# A nanobody against the UPF0102 protein C3V36_10040

The surface this nanobody covers on C3V36_10040, a UPF0102 protein from Eubacteriales, consists of one face of a helix, the loop that follows it and a neighbouring strand. All structures and binding effects described here are predicted by computer, and none has been measured in the laboratory.

Target sequence: MTSKKAEQLKTAAAKGTEKTAETSVGKGRIYEKQAAAYIKALGYQIREQNFRCFYGEIDLIAQKEKDLFFIEVKGQKQDYQAEMKINHAKRQRILNASAEYLRRQNLWQDYTVHYDVVVITGSQIHYYSNAFEW

Starting nanobody: QVQLVETGGGLVQPGGSLRLSCTASGFTSSSNIRTWYRQAPGKQRELVAVISGDGSYTNYTDSVRGRFTISRDNTKNMVYLQMNSLKPEDTAVYYCNVLGSRSWGQGTQVTVSS

Computed backbone of the complex, before any changes:
Amino acid sequence: MTSKKAEQLKTAAAKGTEKTAETSVGKGRIYEKQAAAYIKALGYQIREQNFRCFYGEIDLIAQKEKDLFFIEVKGQKQDYQAEMKINHAKRQRILNASAEYLRRQNLWQDYTVHYDVVVITGSQIHYYSNAFEW
Amino acid sequence: QVQLVETGGGLVQPGGSLRLSCTASGFTSSSNIRTWYRQAPGKQRELVAVISGDGSYTNYTDSVRGRFTISRDNTKNMVYLQMNSLKPEDTAVYYCNVLGSRSWGQGTQVTVSS
């Protein structure tokens, strides 16, 4: 997976905000299915989809060897970056949910942990590593 | 390279208290989630407590809940484990770490014995 190059993401289509509830739910499920298939094709094992707990939620949790990946699925990279820059609480909910997942699964030691984003625009799928460092 | 130093262990009577400290340097962590583990003789290392970067999430293994308190001082990059009402079963080497790190410090021995 290459860098978090944002230059193409500055194109005018940096939105995908409010949609009808039915449309948004339908697109979200489609994006999540596409992301899961893409992650499997990269050789990752899907551990869980749509993990939810009191502290927050995570769209996809995957593993490859001793690496664990907590992955968010978005329609535009700029939407995720804006959420993380201006909504510290959203970032903390993802981190707290991942901590709870690791506790429940007893996966605290001997793993490297990653917080990544999959962006789906039309038929294009892009994987971005280290999303909290954007 | 991550360097982890645990201090504050010792010999204590049952029912006593100890406060462990963790200094860490040379690390960069996207989550900044800090942990305490312990390892008793002949057993695997187990998680004891966890604290998120801003302190909004804490959790404990069931056997220490209500007796141990994890806390942090981000201005000093310090993490603490206050251990109260200690039991012989708490005897172990205690280690701190940062989530996702595979490096370990030397740990600090806690021995609870009458």

Residues are numbered sequentially along each chain, without an antibody numbering scheme. At the start, the binder's CDR2 lies against the helix, its framework meets target W108 and Q109 in the loop, and CDR1 and CDR3 reach the strand. Each mutant is built on the best design so far and compared with it.

## Contacts from CDR2 and CDR3

D54K+L99V is predicted to bind much more weakly. Binder D54 originally rests against target Q92, while binder L99 fills a hydrophobic patch formed by target L102, W108 and V113. The mutant has no reliable modelled pose, so its contacts are unknown. Either the charge reversal or the shorter reach of valine could be responsible.

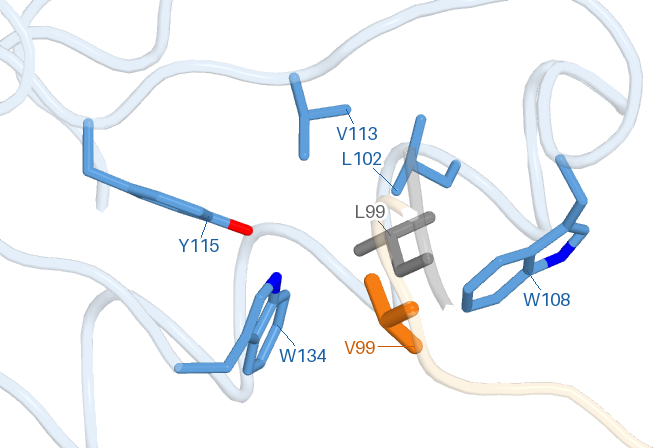
L99V near target L102, W108 and V113, with the old side chain in gray, the new one in orange and target residues in blue. In every panel, a dashed line is a polar contact in that particular model; the text goes by what most predictions agree on, which may be fewer bonds.

With G100V, predicted binding is weaker. The binder's glycine only grazes target Y111, T112 and V113, and the valine mutant cannot be placed with confidence. CDR3 may rely on the backbone freedom of glycine, although the contacts do not establish this.

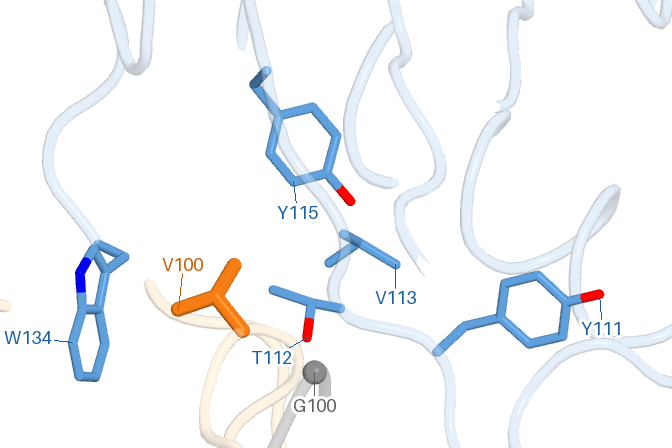
G100V beside target Y111, T112, V113 and Y115.

D54Y+R102Q is predicted to destabilize the complex greatly. Besides replacing the aspartate against target Q92, it removes the binder arginine that hydrogen-bonds to target T112 and the backbone of K66. Glutamine is shorter and uncharged and may not reach these partners, but no dependable pose emerges and the two mutations cannot be judged separately.

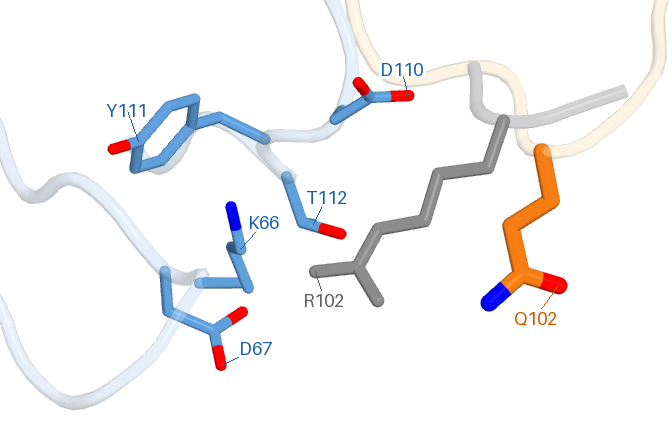
R102Q, overlaid on the earlier pose, with target K66, D110, Y111 and T112.

## The face of the helix

For Y57V, predicted binding is far weaker. Binder Y57 lies against target Y55, N96, A99 and E100 and forms a hydrogen bond with E100. Valine offers neither a broad ring nor a hydroxyl, which may be why the mutant finds no convincing pose.

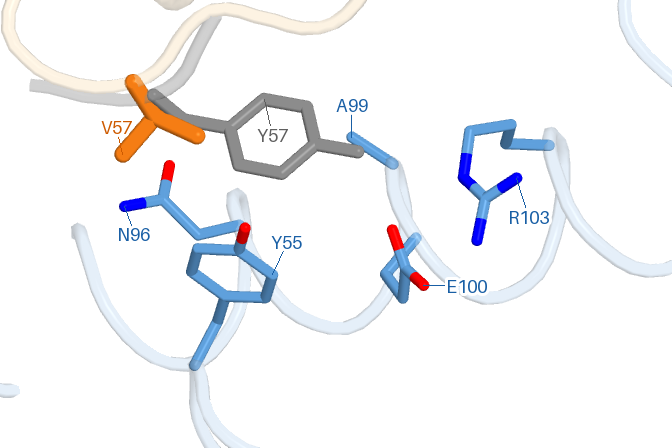
Y57V, overlaid on the earlier pose, with target Y55, N96, A99 and E100.

Y57L is also predicted to bind much more weakly, again without a trustworthy pose. Leucine restores some bulk but cannot hydrogen-bond to target E100, suggesting that a hydrophobic side chain alone is insufficient.

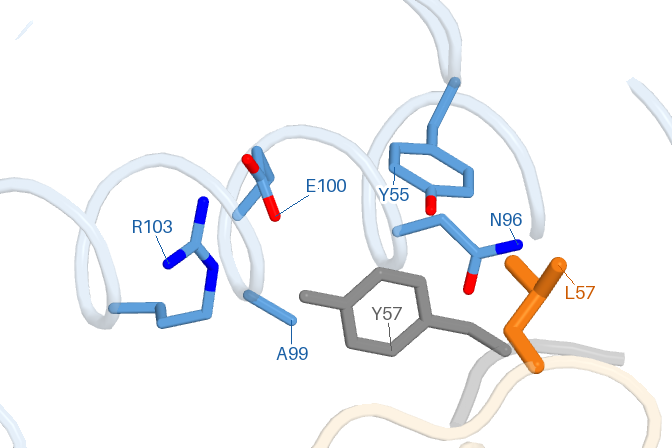
Y57L, overlaid on the earlier pose, near target N96, A99 and E100.

Y57S sharply weakens predicted binding, and its placement is uncertain. Serine keeps a hydroxyl but holds it close to the backbone, probably too far from target E100, and gives up the ring's packing.

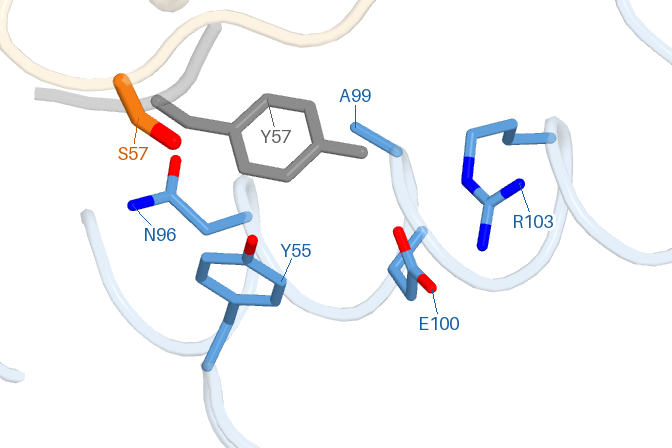
Y57S, overlaid on the earlier pose, facing target A99 and E100.

I33L is predicted to destabilize the complex. Binder I33 makes only light contact with target L95, A99, W108 and Y115, and the mutant yields no firm pose. Because leucine and isoleucine are isomers, the difference presumably lies in shape, with branching next to the backbone better suited to this site.

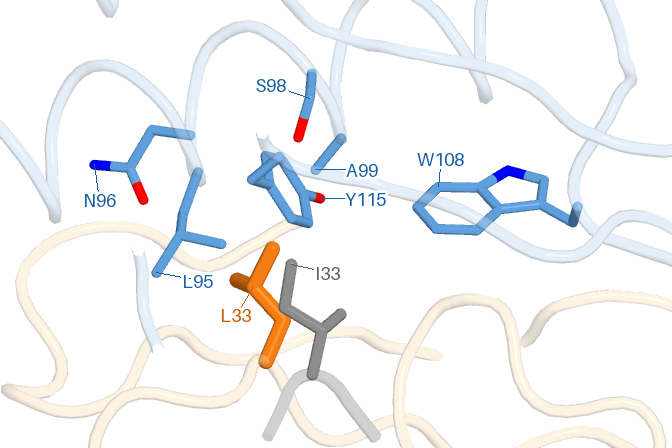
I33L among target L95, A99, W108 and Y115.

The double mutant I33Q+S56N is predicted to bind far more weakly. It brings a polar amide to that largely hydrophobic patch and replaces the binder serine that hydrogen-bonds to target N96. Burying glutamine could be costly, but neither mutation is isolated and the new contacts cannot be modelled reliably.

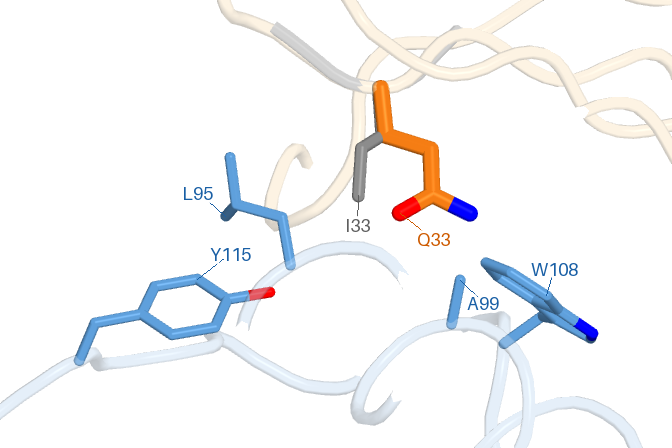
I33Q, overlaid on the earlier pose, with target L95, A99, W108 and Y115.

With Y57F, predicted binding is much weaker and the pose is again unresolved. Phenylalanine differs from tyrosine only in lacking the hydroxyl. Together, the substitutions at binder position 57 suggest that the site needs a hydrogen-bond donor held out toward target E100, as tyrosine's ring allows.

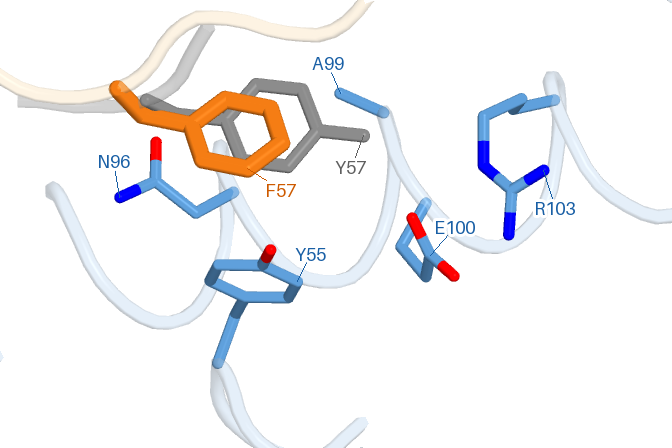
Y57F, overlaid on the earlier pose, beside target Y55, N96, A99 and E100.

D54T is predicted to destabilize the complex severely, leaving no credible pose. The binder aspartate's packing against target Q92 does not explain so large an effect. Its charge or its influence on the CDR2 turn may matter, either of which would also fit the mutants carrying lysine and tyrosine here. The starting nanobody remains the best design so far.

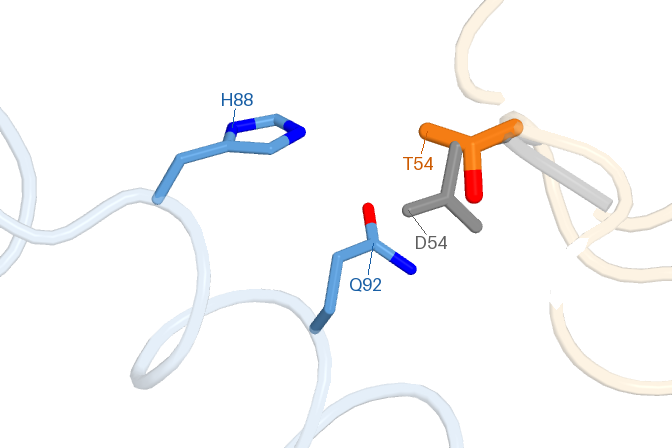
D54T, overlaid on the earlier pose, near target H88 and Q92.

## The rim of the interface in CDR1 and CDR2

S31I is predicted to bind more tightly. The binder's serine touches target Y115, whereas isoleucine packs against both Y115 and L95. A larger nonpolar side chain plausibly suits these hydrophobic neighbours by bridging strand and helix. S31I is carried forward.

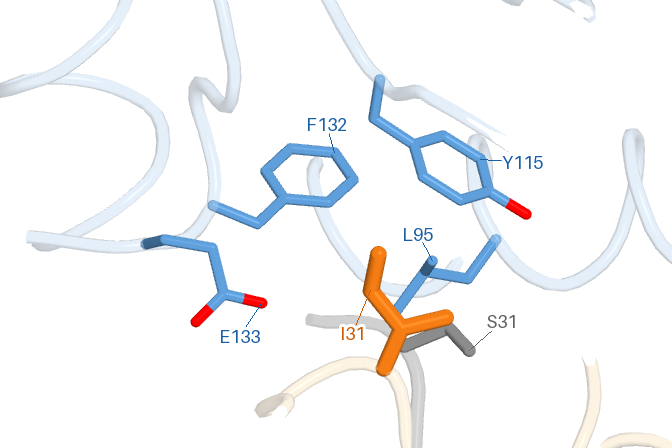
S31I with target L95, Y115, F132 and E133.

Adding T58I makes predicted binding stronger. Threonine and isoleucine both merely brush target Y55, so local contacts do not explain the gain. Elsewhere, binder R45 acquires a further hydrogen bond to target Q109, hinting at an indirect effect on how the nanobody sits. T58I joins S31I in the best design so far.

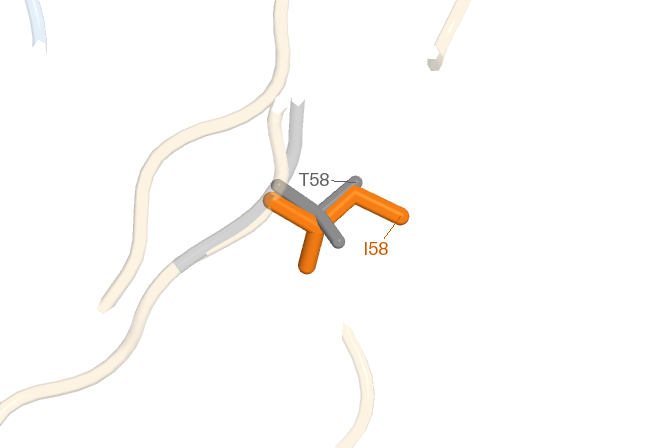
T58I, with no target residue close enough to be drawn.

I31V+S56N is predicted to bind more weakly. Binder V31 keeps the contact with target L95 but loses Y115, and binder N56 only skims target Y55 and N96, without the serine's hydrogen bond. New hydrogen bonds link binder S52 to target N96 and the binder's D54 backbone to target Q92. However, binder Y37 no longer packs against target W108, and binder R45 loses its added bond to target Q109. These losses seem to outweigh the gains, though neither mutation can be singled out. Both are dropped.

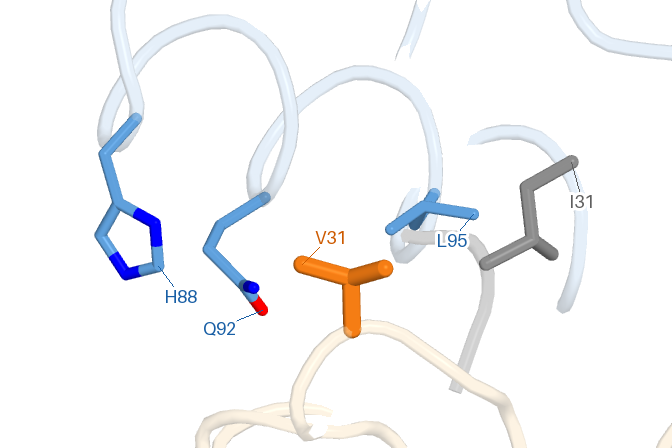
I31V near target H88, Q92 and L95, with the old binder overlaid on the new pose.

S56L+N59H is predicted to stabilize the complex. Binder L56 has little contact with the target and gives up the serine's hydrogen bond to target N96, but binder S52 and D54 now bond to that residue. Binder H59 loses the asparagine's hydrogen bond to target E100, keeps its packing on R103 and also reaches W108. The added bond from binder R45 to target Q109 disappears.

The histidine ring against tryptophan and the rearranged bonds to target N96 may both help, but their shares are unknown. Both mutations are kept.

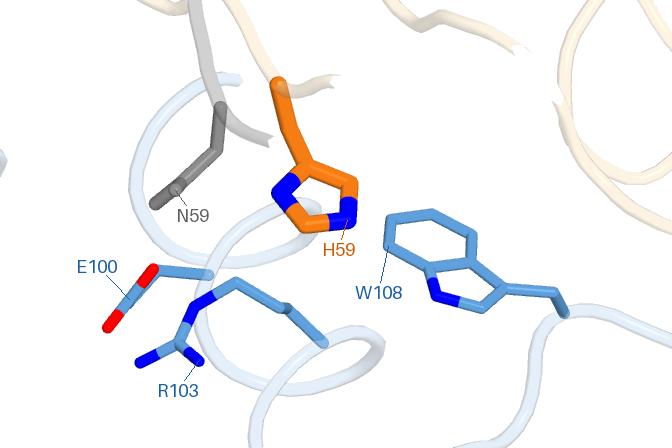
N59H with target E100, R103 and W108.

## CDR3 along the strand

For G100L+R102D, predicted binding is weaker. Binder L100 packs against target V113, Y115 and W134, much more contact than glycine makes. Binder R102, however, had been packing on target D110 and Y111 and hydrogen-bonding to T112, and aspartate makes no lasting contact in its place. A short, negative side chain probably suits the neighbourhood of target D110 poorly. Losing glycine may also contribute, as G100V suggests, so the leucine's extra packing is not evidence of a benefit. Neither mutation is kept.

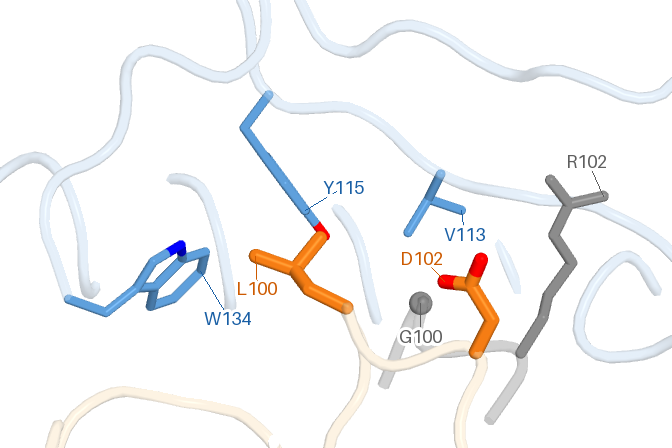
G100L+R102D with target V113, Y115 and W134, the old binder overlaid on the new pose.

## The assembled interface

The best design overall carries S31I+S56L+T58I+N59H. It is predicted to bind much more tightly than the starting nanobody, and its interface is modelled with confidence. In this model, binder I31 lies against target R91, Q92 and L95, so its earlier contact with Y115 is not a fixed feature.

Final nanobody: QVQLVETGGGLVQPGGSLRLSCTASGFTSSINIRTWYRQAPGKQRELVAVISGDGLYIHYTDSVRGRFTISRDNTKNMVYLQMNSLKPEDTAVYYCNVLGSRSWGQGTQVTVSS

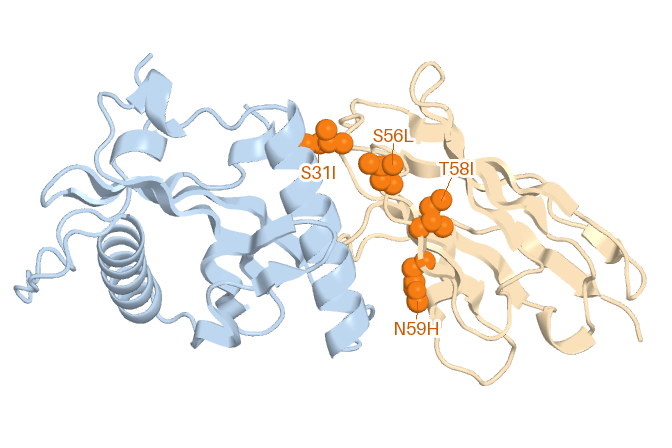
The final complex, with the target in pale blue, the binder in pale orange and side chains that differ from the start as orange spheres.

## What the target wants from a binder

Along the helix, the predictions favor tyrosine at binder position 57, packing on the surface and hydrogen-bonding to target E100. They also favor isoleucines at 31 and 33 against target L95, and aspartate at 54, which joins binder S52 in bonding to target N96. Isoleucine at 58 helps for unclear reasons, and leucine at 56 and histidine at 59 are supported only as a pair.

In the target's loop, W108 is surrounded by binder L47, V50, H59 and L99, while binder Y37 bonds to its backbone and binder R45 to target Q109. The framework residues among these are never varied, so only the modelled contacts support them. Near the strand, the favored designs keep glycine at binder position 100 and a long, positive arginine at 102 that reaches target T112.

The predictions argue against removing the hydroxyl or ring of binder Y57, replacing binder D54, changing the branching at 33 or putting valine at 100. Shorter side chains at 99 and 102 also call for caution, although they appear only alongside other mutations.